A binding site built mostly from β-strands poses a mixed chemical problem: nonpolar and charged side chains stand side by side, and a binder has to cover the former without burying the latter unpaired. The site here belonged to an actinomycete polyketide cyclase/dehydrase/lipid transport protein, possibly a single domain of it, and the binder was an antibody Fv. All structures were computed, and so was every verdict on whether a change helped, hurt or left binding alone; nothing was measured.

Target sequence: MRSVVVCGPRGDEDVWDRYVRPARWPEWSPQIRSVDYPAETLAASTSGIVHGPAGLRVEFEVLDVVEQAAVRSWSWSVSAAGLRMHLRHTVEAAGTGTKTGLTVSGFAPAVLGYLPIARLALHRLVS

Starting Fv: VH: QVQLTESGPGLVAPSQSLSITCTVSGFSRTDYGVHWVRQPPGKGLEWLVVIDYNGYPHYNSALKSRLSISKDNSKSQVFLKMNSLQTDDTAMYYCARLSFDSYWGQGTTLTVSS VL: DIELTQSPATLSVTPGDSVSLSCRASQSVTFMLHWYQQKSHESPRLLIKYIDELVSGIPSRFSGSGSGTDFTLSINSVETEDFGMYFCQQKVQLPFTFGGGTKLEIK

The predicted pose of the binder on its target:
Amino acid sequence: MRSVVVCGPRGDEDVWDRYVRPARWPEWSPQIRSVDYPAETLAASTSGIVHGPAGLRVEFEVLDVVEQAAVRSWSWSVSAAGLRMHLRHTVEAAGTGTKTGLTVSGFAPAVLGYLPIARLALHRLVS
Amino acid sequence: QVQLTESGPGLVAPSQSLSITCTVSGFSRTDYGVHWVRQPPGKGLEWLVVIDYNGYPHYNSALKSRLSISKDNSKSQVFLKMNSLQTDDTAMYYCARLSFDSYWGQGTTLTVSS
Amino acid sequence: DIELTQSPATLSVTPGDSVSLSCRASQSVTFMLHWYQQKSHESPRLLIKYIDELVSGIPSRFSGSGSGTDFTLSINSVETEDFGMYFCQQKVQLPFTFGGGTKLEIK
Repeated sequence: MRSVVVCGPRGDEDVWDRYVRPARWPEWSPQIRSVDYPAETLAASTSGIVHGPAGLRVEFEVLDVVEQAAVRSWSWSVSAAGLRMHLRHTVEAAGTGTKTGLTVSGFAPAVLGYLPIARLALHRLVS
Repeated sequence: QVQLTESGPGLVAPSQSLSITCTVSGFSRTDYGVHWVRQPPGKGLEWLVVIDYNGYPHYNSALKSRLSISKDNSKSQVFLKMNSLQTDDTAMYYCARLSFDSYWGQGTTLTVSS
Repeated sequence: DIELTQSPATLSVTPGDSVSLSCRASQSVTFMLHWYQQKSHESPRLLIKYIDELVSGIPSRFSGSGSGTDFTLSINSVETEDFGMYFCQQKVQLPFTFGGGTKLEIK
């Protein structure tokens, strides 16, 4: 299990909106070309597909979305080529900006390989 | 590997209650929902209920008044209860994990007969 | 709840024939439509996810197509091991629902 925390100047409401609207994920996440998802905003027990570069295809399931709290969070499981990760995202205000957290667990080589990409994406998310 | 195993009473009289257990292994129950699906003899599949990873239940509305689902995370078990059994509740009862790939138990047969 | 209607109820064929099984949803299920096979006295087996994605280990003679409300499972050159029941399932929303099934049987 590995964790990343990134802070930035973007307001926490917009950061949260960027998270819970999968159509917005390509705006900040460089590994994401498009997302197939059946709704506008994330909901628990729903699924979708992330399409990345070179035809990379990642299946996901949304586990929970907690919006009514001082620290908002959502969790999801992802699967690509049988490799699985469980991810938990947090968003909280930090002054006029945002503090984001990410916890990733799963197959260790996949987790370790993902962390640099995740850190870059989170930096873009909050900038 | 991922396994689900159902256990239940087999034969129950009408008007009584069903209680069946799903024991899971190869994954954490707290990471995935566990579903119950039944299949009457020679018929199709009927989804009954899921207990989601947080333990919140979502029931088939047609059966909601007779169903309850609960869990014991320390034993990796999920429990289905159905009240007021009738002969048309006779079916194979499966528990399943339907996230990503499908994993189904072998099923346990319930016969409701006098 | 989203109803799935499968047709035909029974399809009788000779090995080597190619067949198509229909599934129609009462409302759009977008791409969240999956196909299962169930042989006699066995648990259901997932064949195809998300309309057209073959599950690992499933023979390439199986394929899926469709969108929105109308979906098709195709089997090119049916083999004897393919006889059994086929169900579609939607996973766009709870309750997840199944079609009534199509029985593929030997003519």

Binder residues carry the prefix H: (heavy chain) or L: (light chain), and target residues carry none. Numbering runs sequentially along each chain and follows no antibody scheme.

At the outset, CDR-L1 and CDR-L3 lay against the target loop around P38, and CDR-L2 met I49, R57 and E59. CDR-H3 reached across the strands holding E61 and S77, while CDR-H2 touched L63 and D64. Each trial was compared with the parent sequence, meaning the best design up to that point.

## Trial 1: L:V92A

With L:V92A, predicted affinity rose. The valine in CDR-L3 had packed against P38, whereas alanine only grazed it. Elsewhere, L:T30 eased off P38 and H:Y53 lost a hydrogen bond to D64. These losses did not explain the gain, though the branched valine may have been a tight fit beside the proline. The change entered the parent sequence.

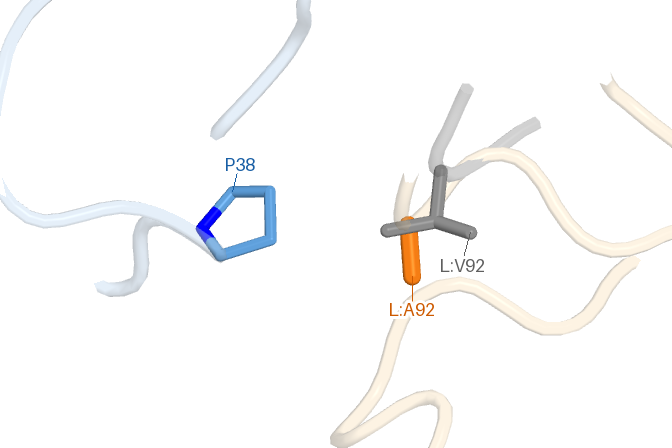
L:V92A beside P38, with the old side chain in gray, the new one in orange and target residues in blue. In every panel, a dashed line is a polar contact in that particular model; only those that persist from model to model count as bonds in the text.

## Trial 2: H:F100Y

H:F100Y ranked about level with the parent sequence. Phenylalanine in CDR-H3 had covered E59 to E61, S77 to S79 and R84. Tyrosine lay against L63 and H86 instead, in a different binding pose. The added hydroxyl may not have suited the original patch, so the tie did not show that the two rings were interchangeable. Phenylalanine stayed.

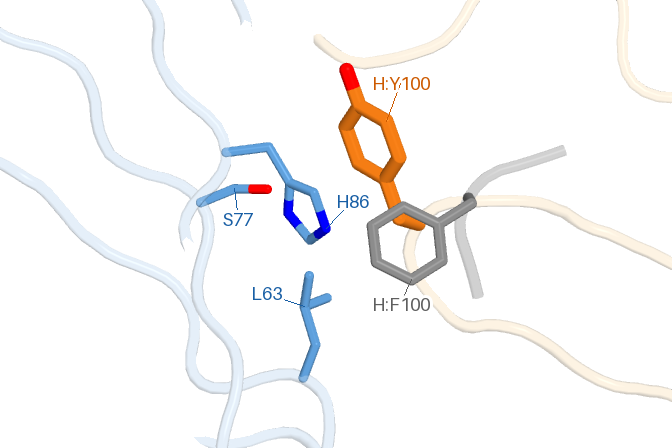
H:F100Y with L63, S77 and H86, the old binder laid onto the new pose.

## Trial 3: H:S99R

H:S99R was a far poorer predicted binder and was dropped. The serine in CDR-H3 had hydrogen-bonded to E61. Arginine might seem a natural partner for glutamate, but it only packed against E61, without a salt bridge, and the pose shifted. Its length probably prevented it from pairing where the short serine had fitted.

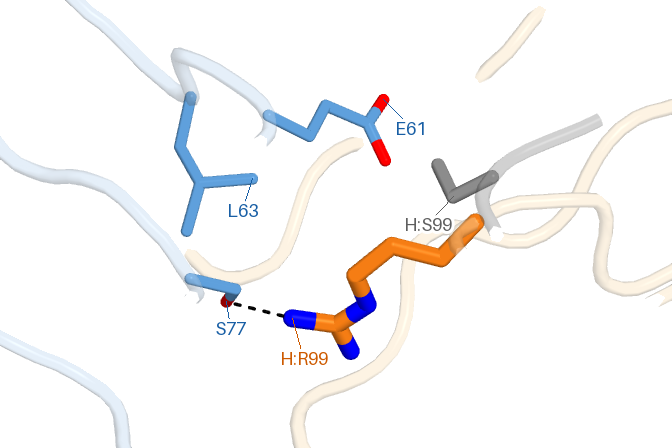
H:S99R with E61, L63 and S77.

## Trial 4: L:A92F

Predicted affinity fell with L:A92F, so alanine remained. Phenylalanine restored packing on P38, and aromatic rings often stack well on proline. Yet both larger residues tried here ranked below alanine, suggesting that bulk at this spot cost more than the contact returned.

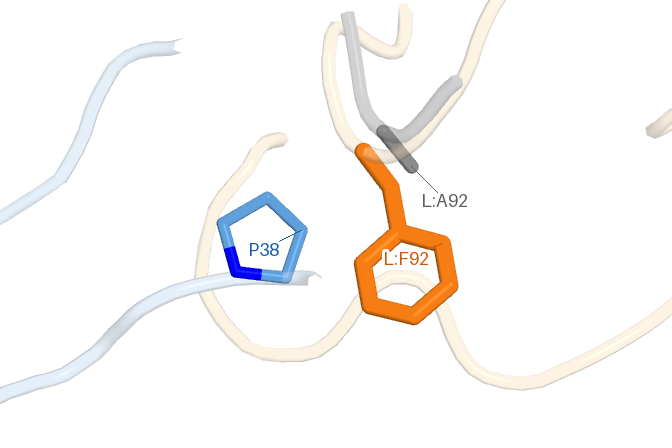
L:A92F beside P38.

## Trial 5: L:Y50A

L:Y50A ranked far lower and was discarded. The CDR-L2 tyrosine had done two jobs, packing on I49 and E59 and hydrogen-bonding to E59. Alanine made only a backbone hydrogen bond to R57. Contacts around CDR-L1 rearranged, and H:D101 gained a salt bridge to R84 as H:Y32 lost a hydrogen bond to it. The new interactions evidently could not replace the tyrosine.

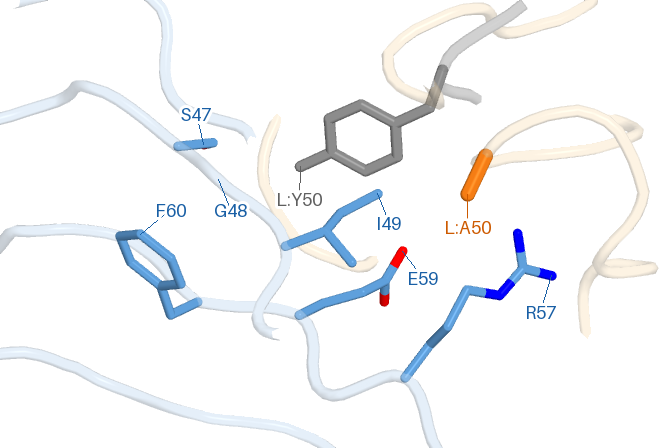
L:Y50A with S47, G48, I49, R57, E59 and F60.

## Trial 6: H:R97D

H:R97D left predicted affinity essentially unchanged. The CDR-H3 arginine had sat near R84, so reversing its charge removed a possible repulsion. However, the shorter aspartate found no stable partner on the target. H:N54 gained packing on D64 while H:S99 lost its hydrogen bond to E61, and these effects may have cancelled. The parent sequence kept arginine.

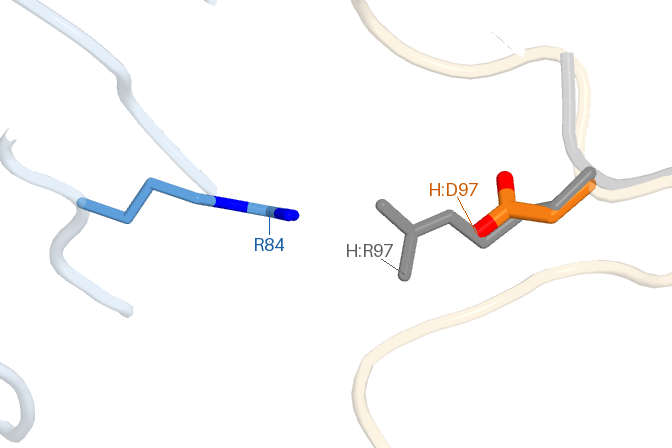
H:R97D with R84.

## Trial 7: L:Y50L

With L:Y50L, predicted affinity fell steeply, and tyrosine was retained. The variant could not be placed reliably on the target, so its contacts could not be interpreted. Leucine is nonpolar but has neither a flat ring nor a hydroxyl. Together with alanine, it suggested that the I49 and E59 patch needed one or both of those features.

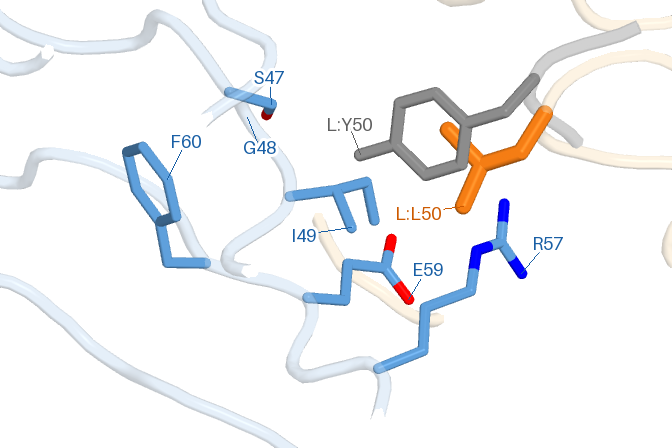
L:Y50L with S47, G48, I49, R57, E59 and F60.

## Trial 8: L:M32Q

L:M32Q was a better predicted binder and became the parent sequence. Methionine in CDR-L1 had packed on P38 and S47. Glutamine, similar in length, kept the P38 contact and hydrogen-bonded to both the backbone and side chain of S47. L:Y50 also gained a hydrogen bond to S47, although H:S99 lost its bond to E61. The amide probably satisfied polar groups that methionine had merely covered.

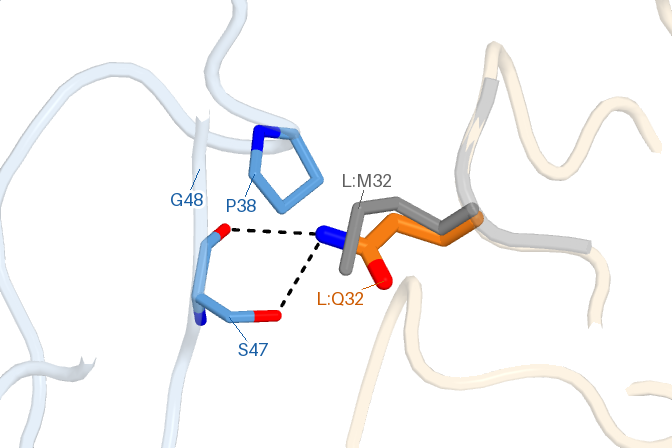
L:M32Q with P38, S47 and G48.

## Trial 9: H:Y32D

H:Y32D ranked higher and was carried forward. The CDR-H1 tyrosine had packed on L63 and S77 and hydrogen-bonded to S77. Aspartate formed a salt bridge with R84 and a hydrogen bond with H86, while packing on E61 and L63. Nearby, H:F27 settled against R84 and M85, and the H:G33 backbone bonded to E61. These gains apparently outweighed the like charge of E61 and the loss of the bond between L:Y50 and S47.

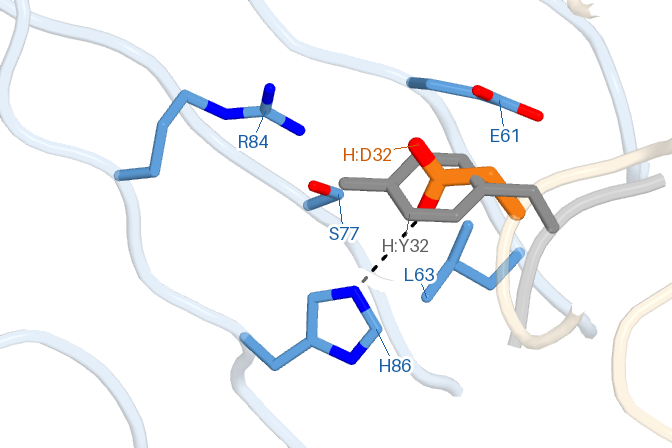
H:Y32D with E61, L63, S77, R84 and H86.

## Trial 10: H:Y53S

Predicted affinity fell sharply with H:Y53S, which was not kept. The CDR-H2 tyrosine had packed on L63 and D64, with a main-chain hydrogen bond to L63. Serine offered only a hydrogen bond to D64. H:F27 also left R84 and M85, and H:D32 left L63, suggesting that the ring had helped seat the neighboring loop.

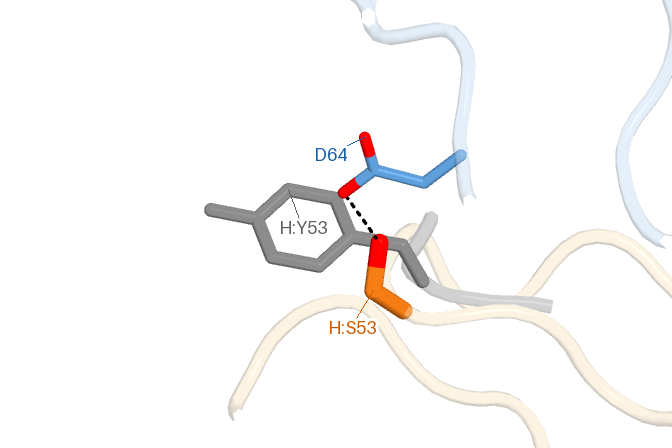
H:Y53S with D64, the old binder laid onto the new pose.

## Trial 11: L:T30K

L:T30K ranked lower, and threonine stayed. In CDR-L1, threonine had only brushed P38, and lysine did little more at Y37 and P38, finding no acidic partner. Across the interface, H:F27 lost M85 and H:D32 lost L63. The local contacts gave no clear reason for the decline.

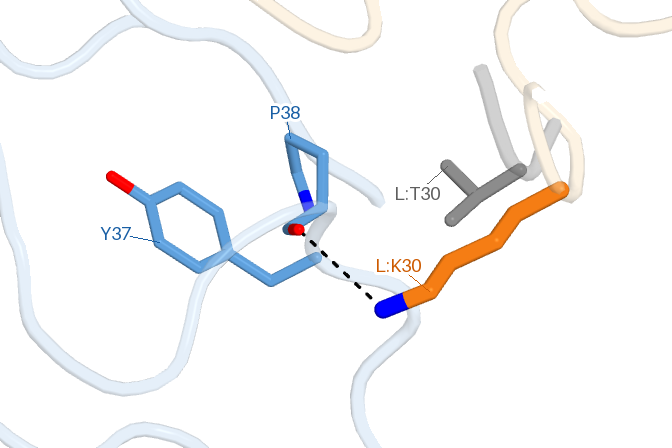
L:T30K with Y37 and P38.

## Trial 12: H:D32F

H:D32F made a poorer predicted binder, so aspartate was retained. Phenylalanine gave up the interactions with R84 and H86 and scarcely reached E61 and L63. H:F27 again lost R84 and M85, while L:F31 gained packing on G48. With both aromatic residues ranking below aspartate, a compact, charged group seemed to suit this spot better than a ring.

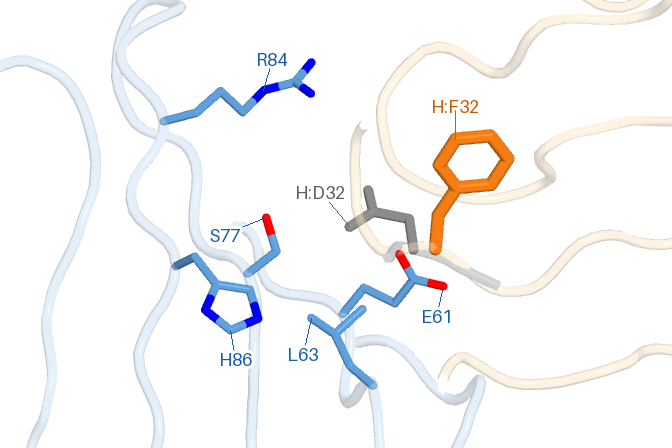
H:D32F with E61, L63, S77, R84 and H86.

## Trial 13: H:Y53F

Predicted affinity held roughly steady with H:Y53F, and the parent sequence stood. Phenylalanine preserved the packing on L63 and D64, though not the main-chain hydrogen bond. The ring therefore appeared to matter more than the hydroxyl.

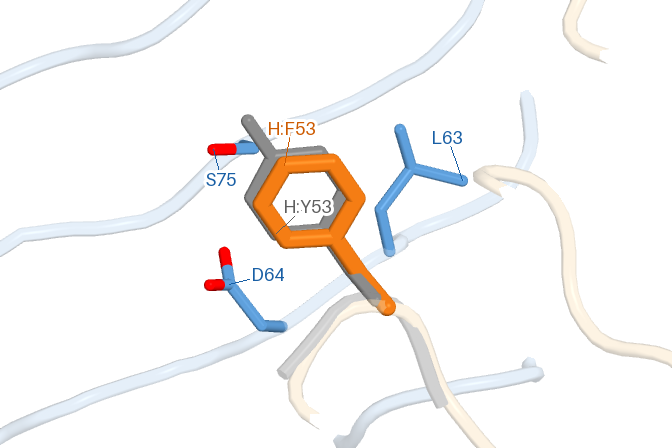
H:Y53F with L63, D64 and S75.

## Trial 14: H:Y53N

H:Y53N ranked far lower and was set aside. Asparagine lost the tyrosine's contacts with L63 and D64 and only skimmed V65, in a different pose. As with serine, a small polar group apparently could not replace the aromatic surface.

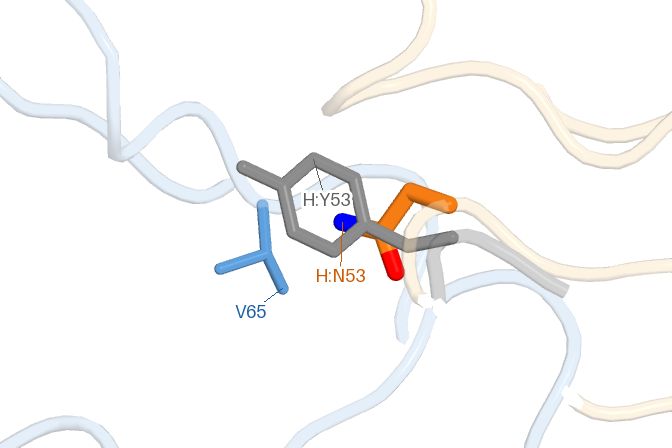
H:Y53N with V65, the old binder laid onto the new pose.

## The resulting design

The best design came from trial 9 and carried L:V92A/L:M32Q/H:Y32D. It was a far better predicted binder than the starting Fv, and its interface was modelled with confidence.

Final Fv: VH: QVQLTESGPGLVAPSQSLSITCTVSGFSRTDDGVHWVRQPPGKGLEWLVVIDYNGYPHYNSALKSRLSISKDNSKSQVFLKMNSLQTDDTAMYYCARLSFDSYWGQGTTLTVSS VL: DIELTQSPATLSVTPGDSVSLSCRASQSVTFQLHWYQQKSHESPRLLIKYIDELVSGIPSRFSGSGSGTDFTLSINSVETEDFGMYFCQQKAQLPFTFGGGTKLEIK

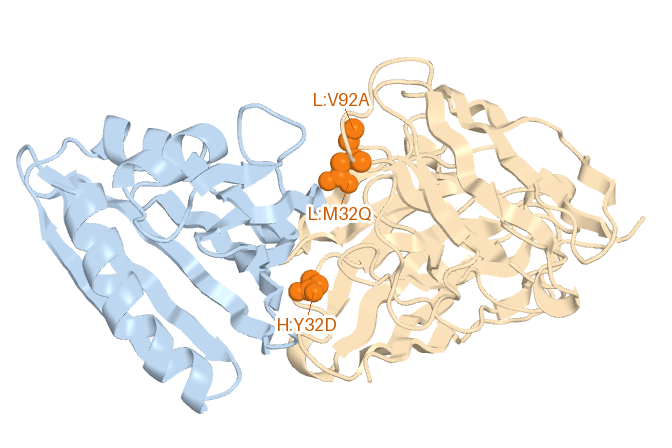
The final complex, with the target in pale blue, the binder in pale orange and side chains that differ from the start as orange spheres.

## What the target wanted

The predictions favored aromatic anchors: tyrosine at L:50 against I49 and E59, and tyrosine or phenylalanine at H:53 over L63 and D64. H:F100 covered a broad strand patch, where tyrosine ranked similarly but altered the pose. L:F31 on the P38 loop and the salt bridges from L:K49 to E59 and L:E53 to R57 also contributed contacts, but were never varied.

Around these anchors, the predictions favored well-fitted polar groups: aspartate at H:32 for R84 and H86, glutamine at L:32 for S47, and serine at H:99 for E61. Beside P38, a small alanine did best at L:92.

Removing the ring at L:50 or H:53, or placing arginine at H:99, cost the most predicted affinity. Bulk at L:92, a ring at H:32 and lysine at L:30 were also disfavored. The one new charge that helped was the one that formed a salt bridge.